The target is a SUF system NifU family Fe-S cluster assembly protein from the Microgenomates group.

Target sequence: MLDRVYKDFLLDHYRNPRNNGHLKKKTHSASLYNAMCGDRIHLEILLSDDTVQDASFTGEGCVISTASASLLTSFIKNKKISELNNLTRKSMIDLVGIEVSPGRIKCLLLPYEALKKALE

Starting nanobody, numbered sequentially along the chain: QVQLVETGGGLVQPGGSLKLSCAASGSTFLINSMGWYRQAPGKQRELVATMIGVDGTYSEDSVKGRFTISRDNAKNTVYLQMNSLKPEDTAVYYCNAADNVRGREQYWGQGTQVTVSS

Predicted starting complex, target first:
Amino acid sequence: MLDRVYKDFLLDHYRNPRNNGHLKKKTHSASLYNAMCGDRIHLEILLSDDTVQDASFTGEGCVISTASASLLTSFIKNKKISELNNLTRKSMIDLVGIEVSPGRIKCLLLPYEALKKALE
Amino acid sequence: QVQLVETGGGLVQPGGSLKLSCAASGSTFLINSMGWYRQAPGKQRELVATMIGVDGTYSEDSVKGRFTISRDNAKNTVYLQMNSLKPEDTAVYYCNAADNVRGREQYWGQGTQVTVSS
Repeated sequence: MLDRVYKDFLLDHYRNPRNNGHLKKKTHSASLYNAMCGDRIHLEILLSDDTVQDASFTGEGCVISTASASLLTSFIKNKKISELNNLTRKSMIDLVGIEVSPGRIKCLLLPYEALKKALE
Repeated sequence: QVQLVETGGGLVQPGGSLKLSCAASGSTFLINSMGWYRQAPGKQRELVATMIGVDGTYSEDSVKGRFTISRDNAKNTVYLQMNSLKPEDTAVYYCNAADNVRGREQYWGQGTQVTVSS
């Protein structure tokens, strides 16, 4: 029951990605390209008073990378930078909430790596 | 290690309302779902309603339109507003928090009794 409910939630983030577009104001951004799967992402963040005020992404990607970007950009809104520094690769896998094959892990992590690069 | 504390249960007449609260403490940062199960005497524990991920919700069909789940992230608290209560809603209501990737790490409250009777 809960597994199916969570899969439907994930598919909704793929089909109706949140925060897909560009910010009117941004303070940080990064672009990454994954040559292994052909996915690309551009991530934008508005950080003010050590808090994420807004986030967005654009790019070309599979179900996993698109849903991951939608989930991550939604998750980080209103988080302090100190909370973001606690995010790990494991945290990102947990945020997406399904098991993926080893070959799909890089697609899942692409938005997380873009976030790390944007905040360096 | 997540600890969950439920409040808000009680005795109510049919058609009445109750609001359940569940406060989470401990290592709550990566919990992917938090919500409510219930168990009536002689029945299996069943999912009632839950918050899922950053913005998802689920409610079972028998409570849709009557129960509303909500969350206050600043307090790590989830609420279940129960309206138009029926005798068949009588059960112990348990708060549950889960890490969905691990699927295997679930945390449970002690339960709060809801009784709907004339």

Every structure and binding effect here is predicted by computation rather than measured.

Might F29T be expected to weaken binding? No, binding should be similar. The binder's Phe29, in CDR1, rests against target Phe75 and Leu87, while threonine finds no lasting partner. The contacts don't explain why losing the ring costs so little, and the starting design remains the parent sequence.

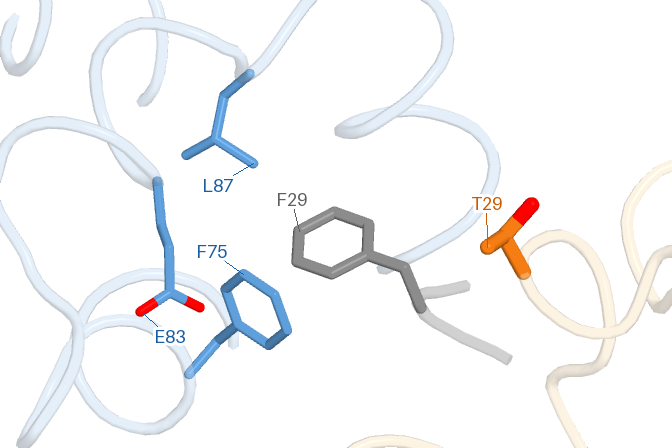
F29T near target Phe75, Glu83 and Leu87, with the old side chain gray, the new one orange and target residues blue. In every panel, a dashed line is a polar contact in that particular model; some don't hold up in repeat predictions, and the text doesn't count them.

How should G56L rank against the parent sequence? Below it, in predicted binding. The binder's Gly56, in CDR2, only grazes target Phe9, and with leucine the complex cannot be modelled reliably. The loop may need glycine's small size or backbone freedom.

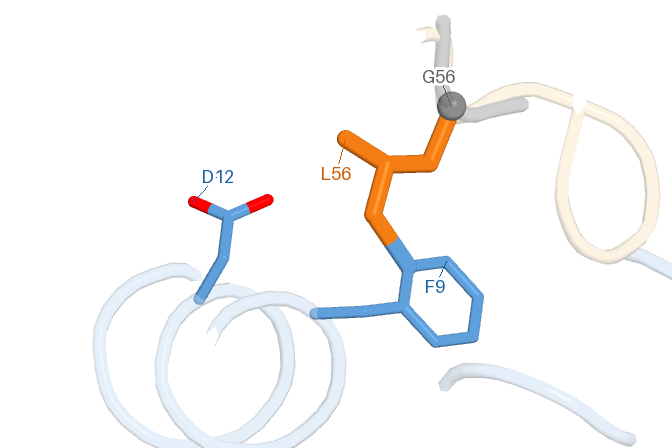
G56L near target Phe9 and Asp12.

Would Y58L count as an affinity-maturing edit? No, it is predicted to erode affinity. Tyr58 in the binder's CDR2 lies against target Val5, whereas the leucine candidate has no convincing placement. A broad ring may cover this helical surface better than a shorter, branched side chain.

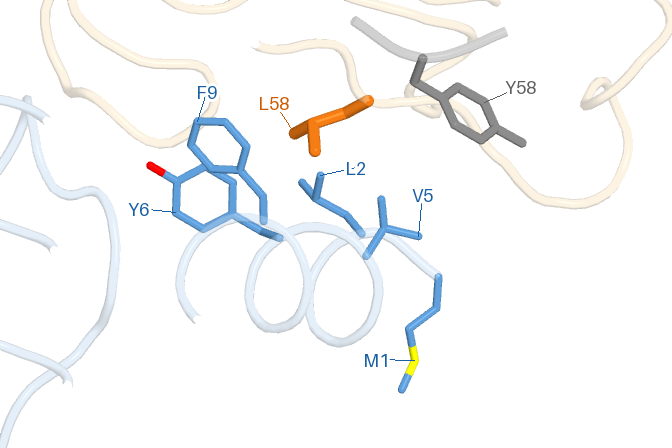
Y58L near target Leu2, Val5, Tyr6 and Phe9.

Does V54M hurt binding? Yes, the prediction is that it does. The binder's Val54, also in CDR2, sits against target Ser74 and Phe75. Methionine is hydrophobic too, but leaves the docking uncertain, perhaps because a long, flexible chain fits less well than a compact one.

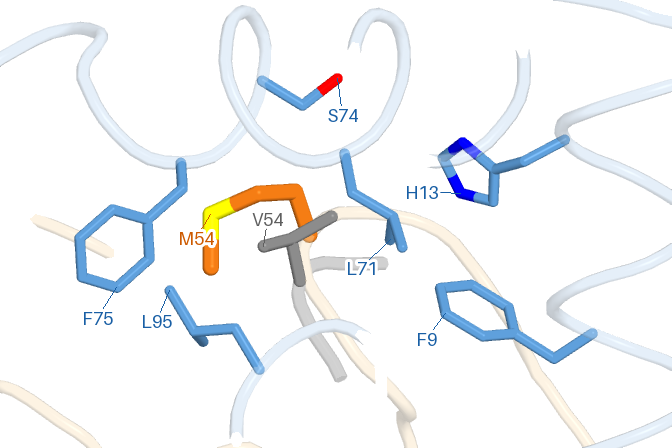
V54M near target Leu71, Ser74, Phe75 and Leu95.

Might the D99V candidate be expected to bind more poorly? No, it should bind far better. Asp99 in the binder's CDR3 puts a negative charge close to target Asp94. Valine only brushes that residue, so the likely benefit is relief from repulsion, and binder Leu30 also gains contact with target Phe75. D99V joins the parent sequence.

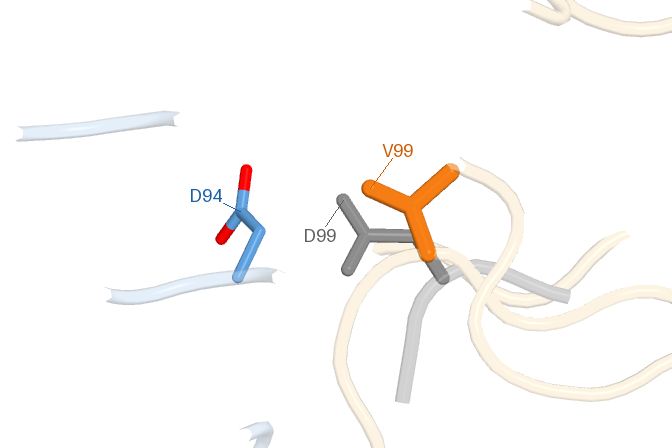
D99V beside target Asp94.

Where should N32Q rank? Level with the parent sequence in predicted binding. The binder's Asn32, in CDR1, leans on target Tyr6 and hydrogen-bonds to the backbone of target Asp94. Glutamine does both with a slightly longer amide side chain, and the edit is not kept.

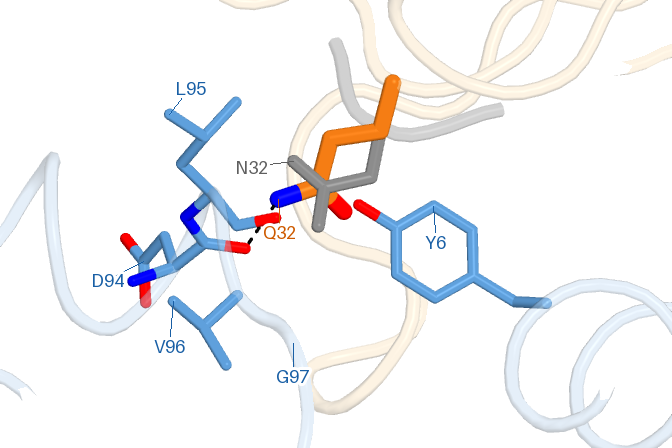
N32Q near target Tyr6, Asp94 and Leu95.

Would F29S and G56P together mature affinity? No, predicted affinity falls sharply. In the parent sequence, Phe29 meets target Phe75 and Gly56 skims target Phe9, but this candidate has no dependable bound arrangement. Earlier results at these positions make the rigid proline the likelier culprit, though neither edit is tested alone.

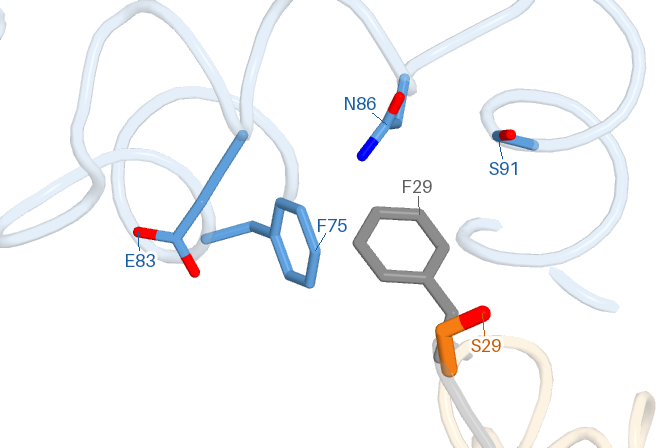
F29S near target Phe75, Glu83, Asn86 and Ser91, with the candidate laid onto the earlier design's pose.

Does V101Y harm binding? Yes, it is predicted to. In the current parent sequence, CDR3's Val101 nestles against target Tyr6. Tyrosine instead reaches target Gly97 and Ile98, apparently a poor exchange.

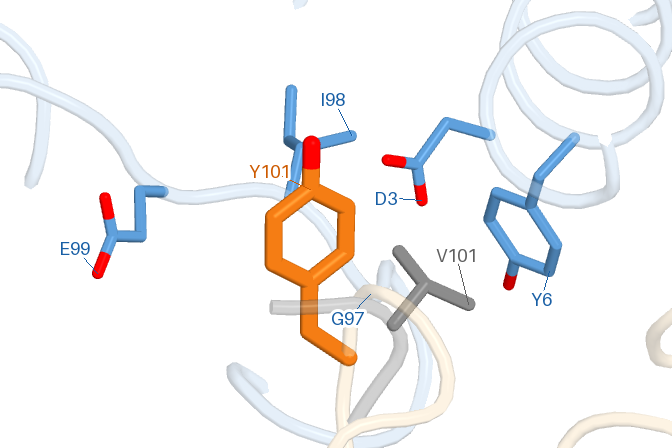
V101Y near target Tyr6, Gly97 and Ile98.

Might G53I weaken binding? Yes, poorer binding is expected. The binder's Gly53, in CDR2, lies at the edge of contact with target Tyr6 and Phe9. Isoleucine makes no consistent contact, and binder Leu30 loses target Phe75, suggesting that this branched hydrophobe disturbs the fit.

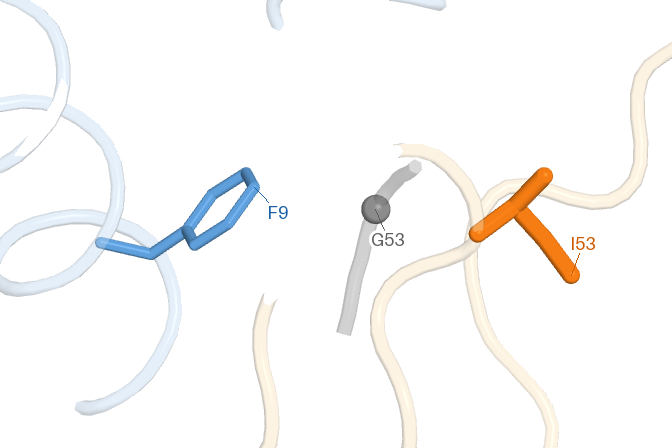
G53I beside target Phe9.

How should V101P compare with the parent sequence? It is predicted to bind less well. Proline keeps the contact that binder Val101 makes with target Tyr6, yet binder Leu30 comes away from target Phe75. Touching Tyr6 seems insufficient, and proline's constrained backbone may alter how the loops sit.

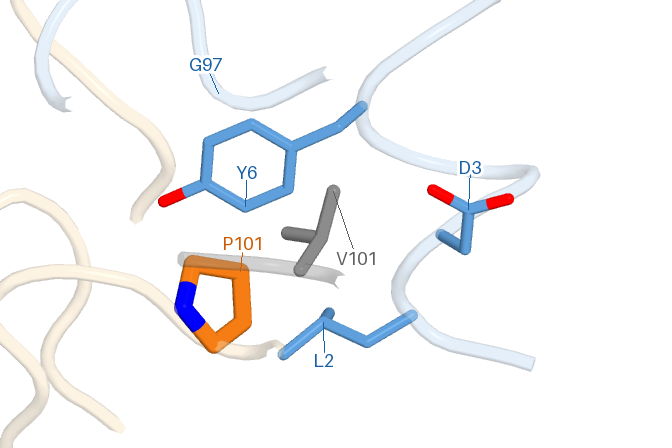
V101P near target Leu2, Asp3, Tyr6 and Gly97.

Would I52L be an affinity-maturing edit? Yes, it is predicted to improve affinity. Ile52 in the binder's CDR2 touches target Val5, Tyr6 and Phe9, while leucine keeps only Val5 and Phe9. The contacts alone don't explain the gain, although leucine's different branching may suit this hydrophobic helix face. I52L is carried forward.

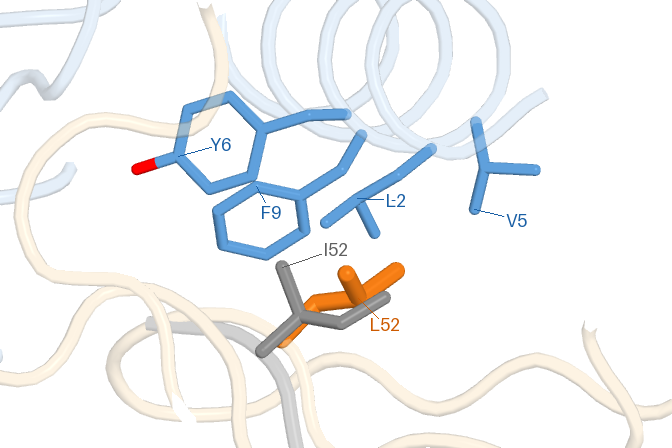
I52L near target Val5, Tyr6 and Phe9.

Does N32W hurt binding? Yes, and the predicted loss is large. The binder's Asn32 now hydrogen-bonds to both target Tyr6 and the backbone of target Asp94. Tryptophan gives up these bonds and lies against target Leu2 and Tyr6. Binder Val101 gains target Gly97, but binder Leu30 loses target Leu95. Since glutamine is tolerated, the site seems to prefer a modest polar group to a bulky ring.

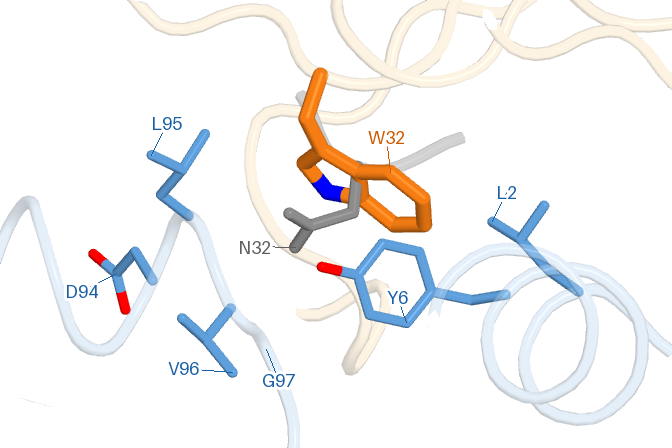
N32W near target Leu2, Tyr6, Asp94 and Leu95.

Might the V54I candidate bind more poorly? No, binding is expected to be similar. Isoleucine preserves binder Val54's contacts with target Ser74 and Phe75, though binder Phe29 loses target Leu87. Unlike methionine, it branches close to the backbone as valine does, which may explain the tolerance. The parent sequence keeps valine.

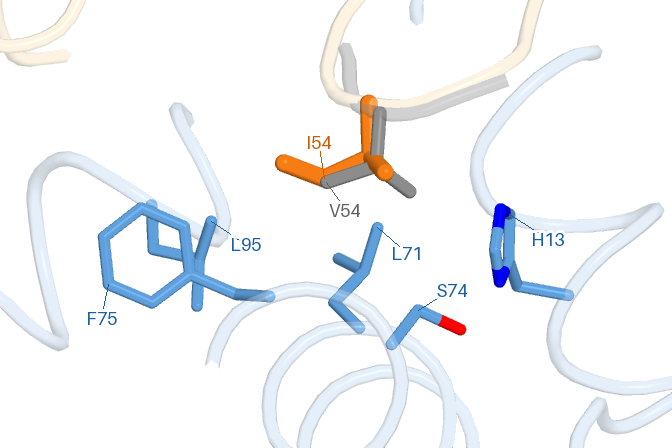
V54I near target Leu71, Ser74 and Phe75.

How should a candidate with G53P and Y58R rank? Far below the parent sequence in predicted binding. Binder Gly53 lightly contacts target Tyr6 and Phe9, and binder Tyr58 covers target Val5. After the edits, no credible docking emerges. Proline could distort CDR2, and arginine brings charge to a hydrophobic contact, but their effects cannot be separated.

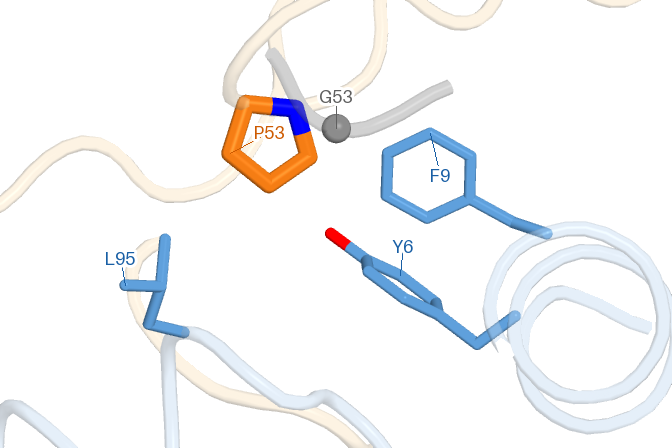
G53P near target Tyr6, Phe9 and Leu95.

Would S33N combined with L52I mature affinity? No, predicted affinity drops. In the binder's CDR1, position 33 trades a faint contact with target Leu2 for one with target Tyr6, which the restored Ile52 also touches again. Binder Phe29 gains target Glu83 and Asn86, but binder Leu30 loses target Phe75 and Leu95, and framework Leu47 loses target Met1. Undoing the helpful I52L could account for the decline, leaving the role of S33N unclear.

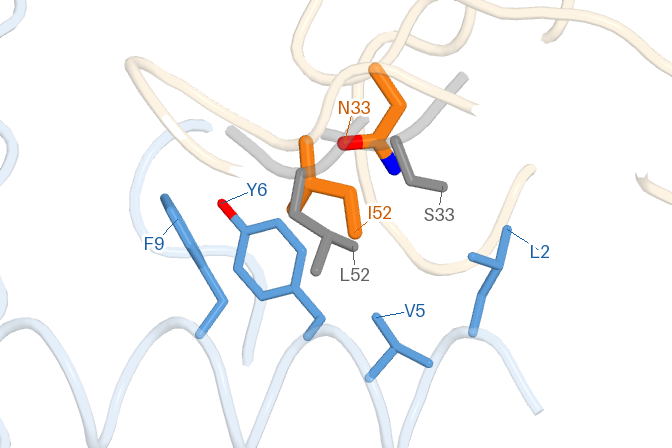
L52I and S33N near target Leu2, Val5, Tyr6 and Phe9.

Do G53N and R104P together hurt binding? No, they are predicted to help. Where binder Gly53 hardly reaches the target, asparagine hydrogen-bonds to target Tyr6 and the backbone of Leu95, and fits against Phe9 and Leu71. In CDR3, Pro104 gives up Arg104's salt bridge with target Glu99 and finds no replacement.

The binder also shifts. Its Phe29 gains target Glu83 and Leu84, and its Asn100 gains target Tyr6. Meanwhile, its Leu30 leaves target Leu95, and its Asn32 loses the Tyr6 packing and the Asp94 backbone bond. Asn53's hydrogen bonds, which isoleucine and proline side chains cannot make, are a plausible source of the gain, but neither edit is isolated. Both enter the parent sequence.

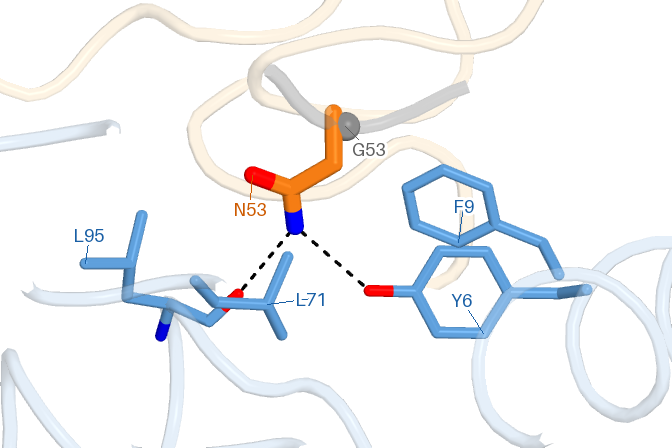
G53N near target Tyr6, Phe9, Leu71 and Leu95.

Might T28V be expected to weaken binding? Yes, poorer binding is predicted. Neither threonine nor valine at this CDR1 position holds on to the target, so the effect is probably indirect. Binder Asn32 regains its bond to the target's Asp94 backbone, and binder Leu47 gains target Met1. However, binder Phe29 loses target Leu84, and binder Asn100 loses both its packing with target Tyr6 and its bond to the Leu95 backbone.

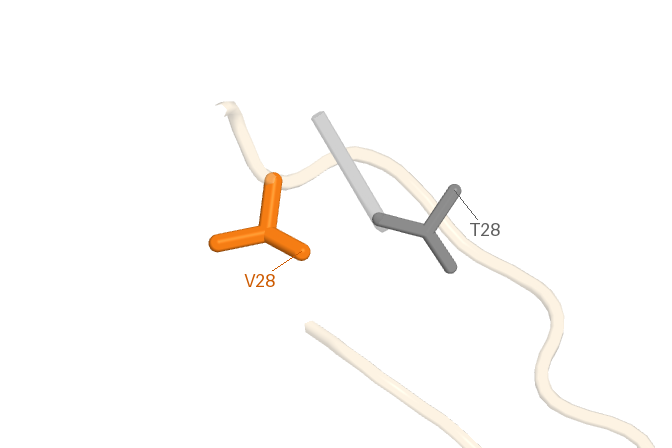
T28V, with the old binder laid onto the new pose and no target residue close enough to draw.

The best design overall carries I52L, G53N, D99V and R104P. It is predicted to bind far better than the starting nanobody, with a confidently modelled interface.

Final sequence: QVQLVETGGGLVQPGGSLKLSCAASGSTFLINSMGWYRQAPGKQRELVATMLNVDGTYSEDSVKGRFTISRDNAKNTVYLQMNSLKPEDTAVYYCNAAVNVRGPEQYWGQGTQVTVSS

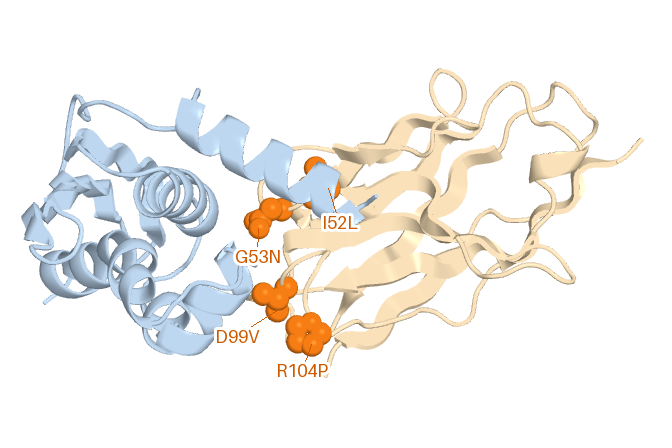
The final complex, with the target pale blue, the binder pale orange and side chains that differ from the start as orange spheres.

For this target, the predictions favor well-fitted hydrophobic side chains along the helix bearing Val5, Tyr6 and Phe9: leucine at binder position 52, tyrosine at 58 and valine at 101. Target Phe75 is met by binder Phe29, Leu30 and Asn32, along with valine or isoleucine at 54, although the Phe29 ring appears dispensable in the starting design.

Polar contacts complete the modelled interface. Binder Asn53 and Asn100 each hydrogen-bond to target Tyr6 and the Leu95 backbone. Binder Asp55 pairs with target His13 and Arg18, and binder Arg102 with target Asp3, though none of positions 55, 100 and 102 is tested by an edit.

The clearest preference is to keep negative charge at binder position 99 away from target Asp94, where neutral valine serves well. The predictions also favor keeping the binder's Thr28, Gly56 and an amide at 32, and avoiding tryptophan at 32, isoleucine at 53, methionine at 54, leucine at 58, and tyrosine or proline at 101.